Substitutions in an antibody Fv against the flagellar biosynthesis repressor FlbT

The target is the flagellar biosynthesis repressor FlbT from Pseudomonadota: MGMGGGLKITLRAGERIFVNGGVLKVDRKVSIELMNDVIFLLEQHVMKPEETTTPLRQLYFMVQMMLMDPALHMKARTMAKESVANLLASVSDGRILQGLMEVSGLLDTDRPFEALKKVRMLLPLEASSAKTHEPSKEVA

The starting Fv, with its heavy chain (HC) and light chain (LC) each numbered sequentially, is: VH: QVQLVQSGAEVKKPGASVKVSCKASGYTFTFYAMNWVRQAPGQGLEWMGDIMLKSGVAQYDKKFQGRVTMTRDTSISTAYMELSRLRSDDTAVYYCAREDDGDGYIFTFDVWGQGTTVTVSS VL: DIQMTQSPSFLSASVGDRVTITCRASQGDSKSMAWYQQKPEKAPKRLIYAASKLQSGVPSRFSGSGSGTEFTLTISSLQPEDFATYYCQQDFLEGITFGQGTKLEIK

Co-folded model of the target and the binder:
Amino acid sequence: MGMGGGLKITLRAGERIFVNGGVLKVDRKVSIELMNDVIFLLEQHVMKPEETTTPLRQLYFMVQMMLMDPALHMKARTMAKESVANLLASVSDGRILQGLMEVSGLLDTDRPFEALKKVRMLLPLEASSAKTHEPSKEVA
Amino acid sequence: QVQLVQSGAEVKKPGASVKVSCKASGYTFTFYAMNWVRQAPGQGLEWMGDIMLKSGVAQYDKKFQGRVTMTRDTSISTAYMELSRLRSDDTAVYYCAREDDGDGYIFTFDVWGQGTTVTVSS
Amino acid sequence: DIQMTQSPSFLSASVGDRVTITCRASQGDSKSMAWYQQKPEKAPKRLIYAASKLQSGVPSRFSGSGSGTEFTLTISSLQPEDFATYYCQQDFLEGITFGQGTKLEIK
């Protein structure tokens, strides 16, 4: 193979990776190299339905569906674009607004992997904003 | 504002157990793995194991297999390390450390807790 | 078992000096070499990851290089705040291993 230098990923025993709609599970710690551009998602970055407790987490889940289920790709993209539009109209934090505009552009050009990474970076900002303006419902 | 805050110092007798907590803030807890590293007085860094915080699946260095348990409570963004059957040579500072989720999913640690001193003396 | 050997274990240098610390693995090729700085009574701080990538916020006088079994950390012009202990770290299939450390002291 003449490519060399592809993206290198280390997986723990029992960890799963989603690659181009396929699901791989490793039985021991291994390192793999993705020898070309592929769409992938690590299990630890998969958001479960019960975790979609905020608007940005709901957006994350919609973009995630684009990556995990080819049959739902276009429907999930439509839902994600609507979610971004609604959030752009309601969110006041400038860093979140800037990030959402970038996500909108990535969805428009059908780049869901990059969109998912961008939404992931915004999640902490949403949590921080909620603690500042509306104290958490969590009790010590 | 990414932060890992550990529980306070512990003094234990040989044969006891200790459970150290590590509370995360400023990031999405379950998207990262948590590692535990200890450092005996005047010595270097020693990796103990890690836990995938979403699944709760842990792996341990063979030196600690059978004595260490790593767990987490995702509802309060807190990881735990429990070391049992303590010996005097378990006296050390114990650190939690967040595994970087950067390009390539590297097993290196970009954020560290402040450390928890555990003293084991008879 | 796989060993990580740093050299030197101890280094005395003056402000302004160029300092090089070497880390050698007993076998294998590195997938993920990192360098950490630790000051007394403090947690380690990552300086370099993926052998040569500089952590955000770390001064550019720090650099990393190497491949295979030998890696180096270089401080191009030593500053007073750089006196610390430095550790290399590599991810092996059997676990994560740190070098024994290099204590860098003021001459």

All structures here are computed models, and every binding outcome is a prediction drawn from them, not a measurement.

The first step combines HC p.Phe31Ser with HC p.Asp50Trp, and the pair is predicted to be severely damaging. In the starting design, HC Phe31 rests against target His45, Tyr60, Arg120 and Leu123, while HC Asp50 forms a salt bridge with target Arg12. The variant cannot be placed reliably on FlbT, so its contacts are unknown. Losing either the aromatic ring or the charge pair could be costly, but their effects cannot be separated. The starting design stays.

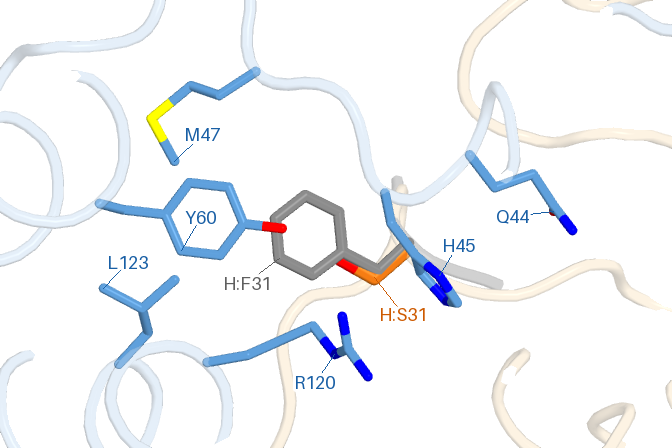
HC p.Phe31Ser, with the old side chain in gray, the new one in orange, and target residues including His45, Tyr60, Arg120 and Leu123 in blue. Throughout, dashed lines are the polar contacts of just the one model drawn; the text follows the consensus of the predictions, so the two can differ.

Next, HC p.Gly104Trp is predicted to impair binding. The glycine only grazes the target strand from Leu7 to Thr10, whereas the tryptophan lies against target Leu41, His45, Phe113, Leu116, Lys117 and Arg120. HC Tyr105 and HC Phe107 also pick up target Leu7 and Ile9, respectively. Added contact is no guarantee of improvement, and the large ring may force a less favorable fit of the CDR-H3 loop. Glycine is retained.

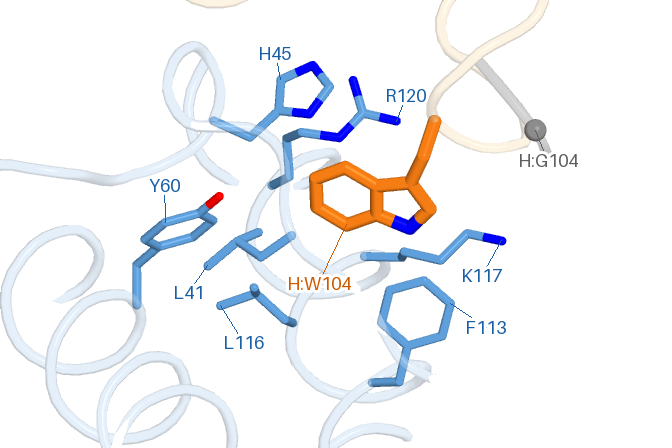
HC p.Gly104Trp, with the old binder laid onto the new pose, near target Leu41, His45, Phe113 and Lys117.

Together, HC p.Thr28Val and HC p.Tyr32His in CDR-H1 are predicted to be advantageous. HC Thr28 skims target Arg57, Leu123 and Pro124, and valine, with a methyl in place of the hydroxyl, settles onto that leucine. HC position 32 has only marginal contact with target Gln44 before and after. Elsewhere, HC Gln1 gains a backbone hydrogen bond to target Ser128, HC Thr30 gains a hydrogen bond to target Glu51, and HC Phe31 trades target Leu123 for Met47. This step cannot divide the credit, and both substitutions go forward.

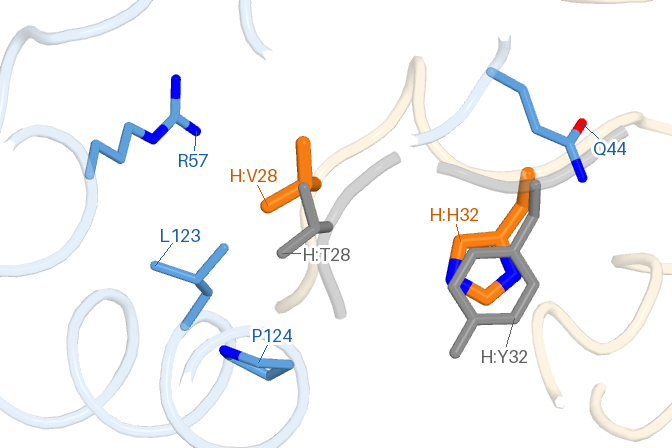
HC p.Thr28Val and HC p.Tyr32His with target Gln44, Arg57, Leu123 and Pro124.

On that background, HC p.Tyr105His is predicted to improve binding. The tyrosine has no consistent partner on the target, but histidine packs against target Ile9, and HC Phe31 adds a backbone hydrogen bond to target Gln44. The smaller ring probably fits more easily beside the strand. It joins the best design so far.

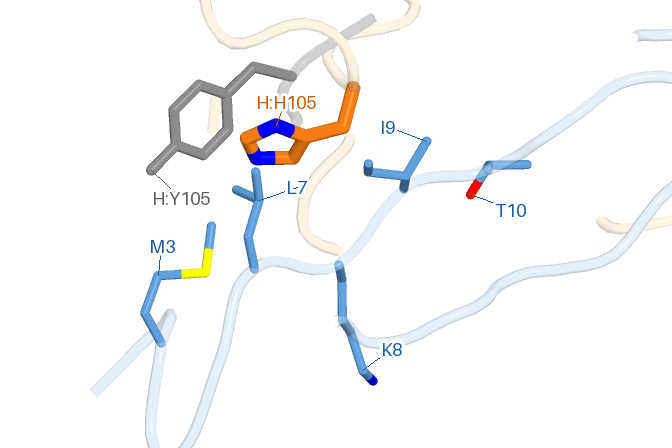
HC p.Tyr105His beside target Leu7, Lys8, Ile9 and Thr10.

Pairing HC p.His105Leu with LC p.Asp91Glu is predicted to be deleterious. The leucine contacts target Leu7 instead of Ile9, while the longer LC acid keeps its salt bridge to target Lys29. New contacts from HC Met52 to target Gln44 and from HC Asp103 to target His45 do not compensate. Losing the histidine's fit is a plausible cause, though the LC change may contribute. Neither is kept.

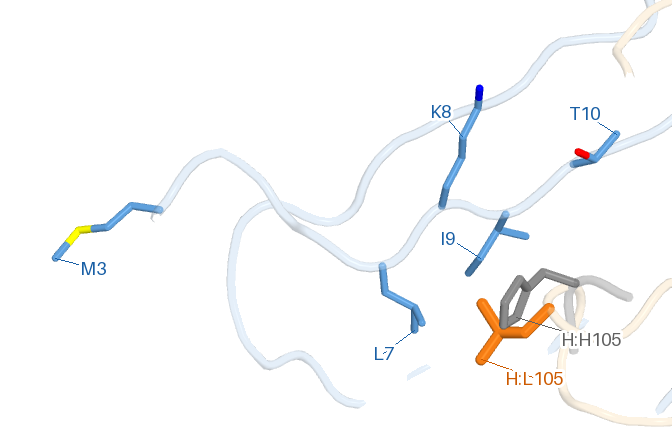
HC p.His105Leu with target Met3 and Leu7 through Thr10.

The reversion HC p.Val28Thr, made alone, is predicted to be damaging. In the best design so far, valine lies against target Arg57 and Leu123, and threonine hardly reaches either. The two side chains are nearly the same shape, which suggests that this helical surface prefers a methyl to a hydroxyl. Valine therefore has a predicted benefit of its own, and it stays.

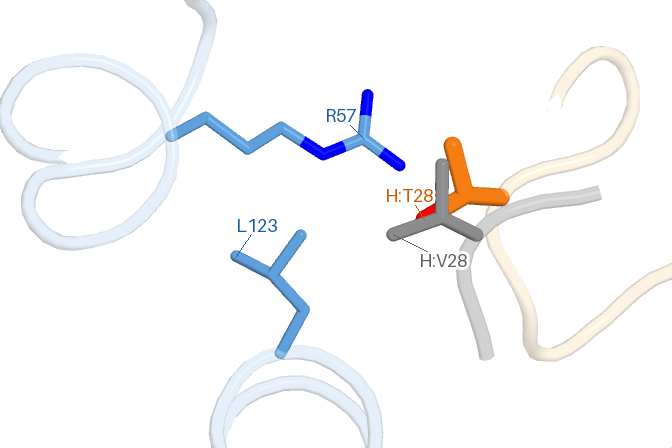
HC p.Val28Thr next to target Arg57 and Leu123.

In CDR-H2, HC p.Met52Phe is predicted to impair binding. Methionine lies along target Arg12 and Glu15. Phenylalanine keeps the arginine contact but exchanges target Glu15 for Glu43 and Gln44. A rigid ring may suit this polar patch less well than a flexible chain that can reach target Glu15, and the substitution is dropped.

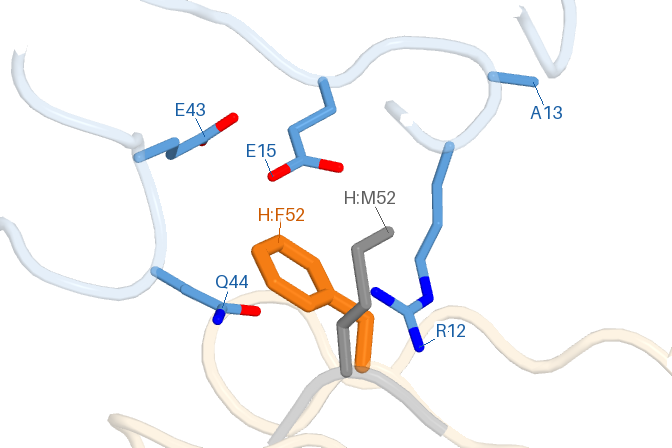
HC p.Met52Phe among target Arg12, Glu15, Glu43 and Gln44.

When HC p.Val28Thr is combined with HC p.Met52Gln, the result is predicted to be deleterious. Threonine again loosens the contact with target Arg57 and Leu123, and glutamine replaces the methionine's packing with a hydrogen bond to target Glu15. Because the threonine is unfavorable by itself, this step says little about glutamine. Both are set aside.

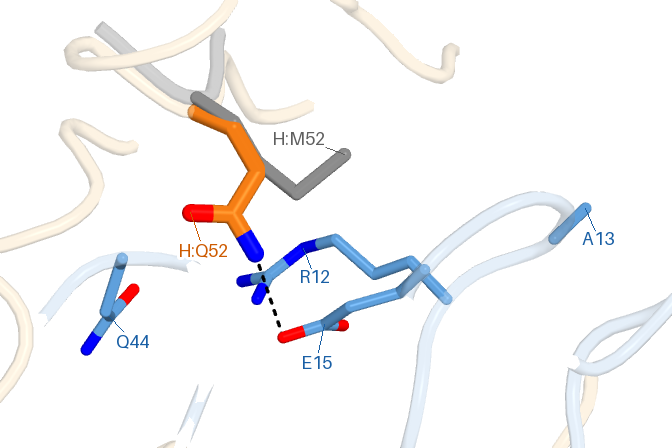
HC p.Met52Gln with target Arg12, Ala13, Glu15 and Gln44.

HC p.Asp101Asn, in CDR-H3, is predicted to be damaging. The aspartate leans on target His45 and makes both a salt bridge and a backbone hydrogen bond with target Arg120. Asparagine merely brushes target Gln44 and His45, and HC Phe31 loses its backbone bond to target Gln44. Since size hardly changes, the missing negative charge is the likely explanation. Aspartate remains.

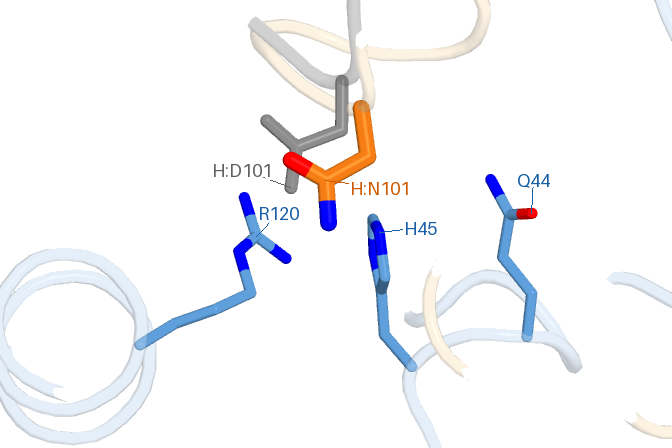
HC p.Asp101Asn near target Gln44, His45 and Arg120.

The next step makes HC p.Asp101Pro and HC p.His105Tyr, which together are predicted to impair binding. Neither new residue holds a stable contact, so these positions give up target His45, Arg120 and Ile9, and the bond between HC Phe31 and target Gln44 disappears again. This agrees with the single substitutions at both positions, and proline may also constrain the loop. The best design so far is unchanged.

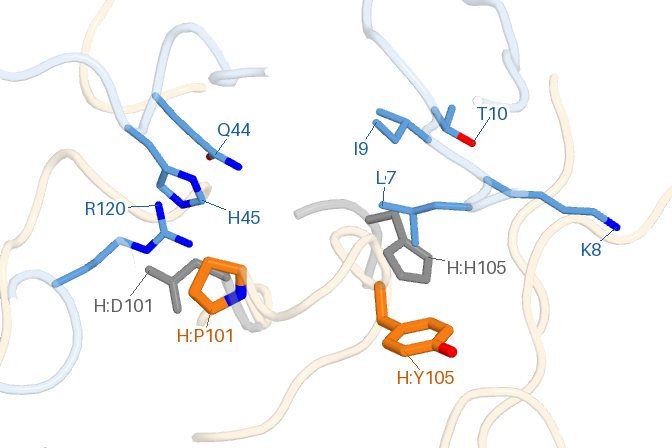
HC p.Asp101Pro and HC p.His105Tyr with target residues including Ile9, Gln44, His45 and Arg120.

HC p.Met52Asn with LC p.Phe92Gly is predicted to be roughly neutral. Asparagine gives up packing against target Arg12 and Glu15 for a hydrogen bond to the glutamate. LC position 92 reaches target Lys29 through a backbone hydrogen bond, which glycine preserves. The LC ring thus looks dispensable and the HC exchange about even, although opposing effects could be cancelling. Neither is carried forward.

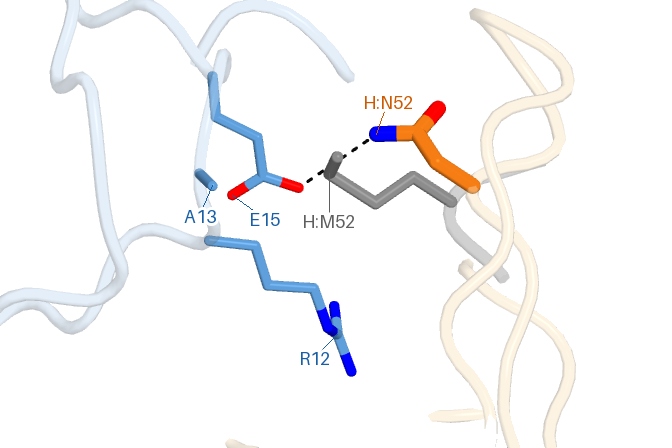
HC p.Met52Asn beside target Arg12, Ala13 and Glu15.

HC p.Gly104Asp is predicted to be beneficial. Glycine at this stage just touches target Ile9 and Leu42, and aspartate has similarly faint contact with target Leu7, Lys8 and Ile9, so its own contacts do not explain the gain. Nearby, HC His105 adds packing against target Leu11 and HC Phe107 against target Lys29. A small polar side chain may steady the loop in a way that bulky tryptophan does not. The substitution enters the best design so far.

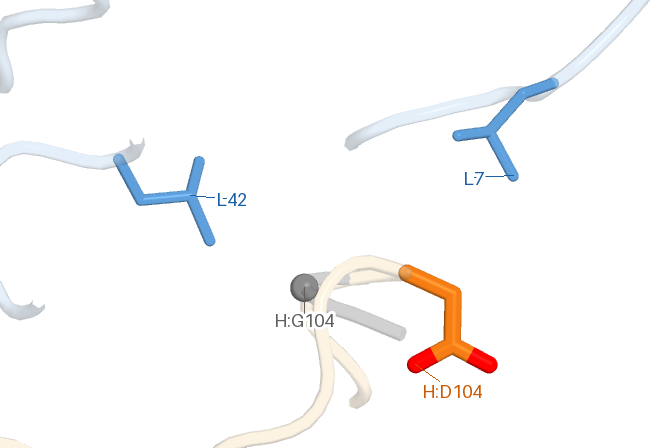
HC p.Gly104Asp with target Leu7 and Leu42.

Introducing HC p.Lys54Asp and HC p.Phe107Ile together is predicted to be strongly deleterious. The lysine runs along target Glu43, Gln44 and Lys48, hydrogen bonds to the backbone of target Val46 and forms a salt bridge with target Glu51. Aspartate, shorter and opposite in charge, retains only the glutamine contact and may be repelled by the glutamates. Isoleucine keeps target Thr10 but loses the ring's reach to target Arg12 and Lys29. HC Asp101 regains its bonds to target Arg120, which the best design so far lacks, without rescuing the variant. Either substitution could dominate, and both are discarded.

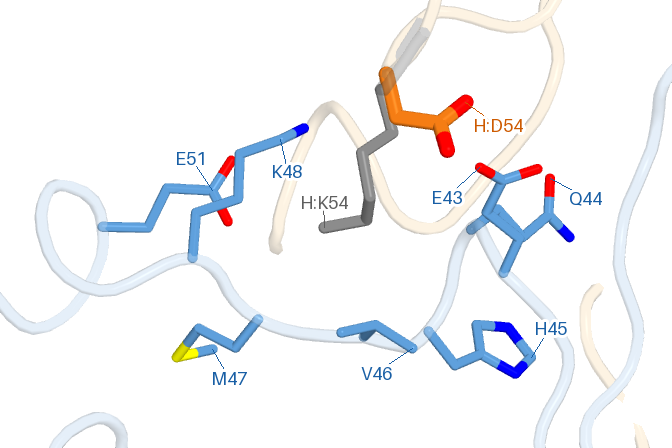
HC p.Lys54Asp among target Glu43, Gln44, Val46, Lys48 and Glu51.

HC p.Glu99Tyr is predicted to impair binding severely. Glutamate forms a salt bridge with target Arg12, which the uncharged tyrosine scarcely contacts. HC Met52 also loses target Glu15, HC Asp101 its backbone bond to target His45, and HC His105 target Leu11. The charge pair appears to be an anchor, though the added bulk may also disturb the surrounding loops. Glutamate is kept.

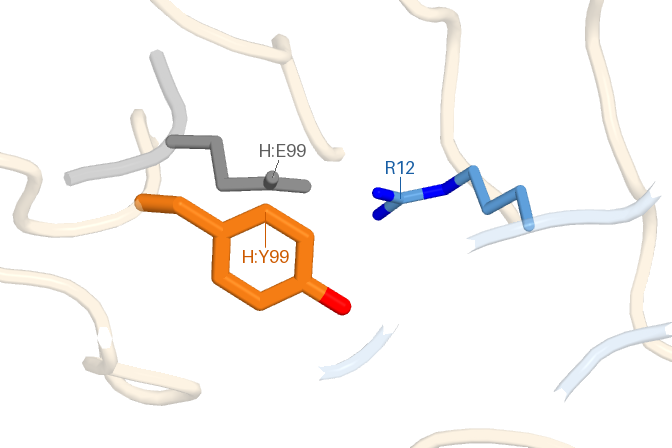
HC p.Glu99Tyr next to target Arg12.

The best design overall carries HC p.Thr28Val, p.Tyr32His, p.Gly104Asp and p.Tyr105His. It is predicted to bind far better than the start, and its interface is modeled with confidence. Its sequence is: VH: QVQLVQSGAEVKKPGASVKVSCKASGYVFTFHAMNWVRQAPGQGLEWMGDIMLKSGVAQYDKKFQGRVTMTRDTSISTAYMELSRLRSDDTAVYYCAREDDGDDHIFTFDVWGQGTTVTVSS VL: DIQMTQSPSFLSASVGDRVTITCRASQGDSKSMAWYQQKPEKAPKRLIYAASKLQSGVPSRFSGSGSGTEFTLTISSLQPEDFATYYCQQDFLEGITFGQGTKLEIK

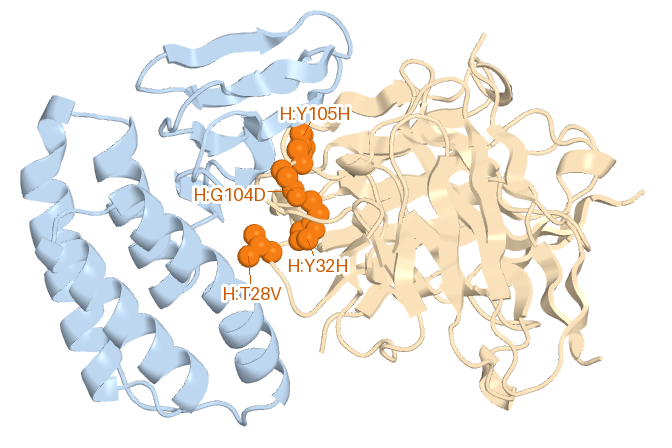
The whole final complex, with the target in pale blue, the binder in pale orange and the side chains that differ from the start as orange spheres.

Against FlbT, the predictions favor a binder that matches the target's charges. In the final model, HC Asp50 and Glu99 pair with target Arg12, HC Asp103 with target Lys117 and Arg120, LC Asp91 with target Lys29, and HC Lys54 with target Glu51. Of these, only HC Glu99 is tested alone. Aspartate is also preferred at HC 101, although its final contact is a backbone bond to target His45.

Around these charges, the models favor a small hydrophobic residue at HC 28 against target Leu123, aspartate at HC 104, and histidine at HC 105, where it packs near target Ile9 and Leu11 and hydrogen bonds to target Glu15. The aromatic rings at HC 31 and 107 seem worth keeping, while HC 52 may accept asparagine and LC 92 may need only its backbone, all on the evidence of paired substitutions. The predictions argue against removing or reversing the paired charges, restoring the hydroxyl at HC 28, and placing bulky rings at HC 52, 99 or 104, even when a ring adds contacts.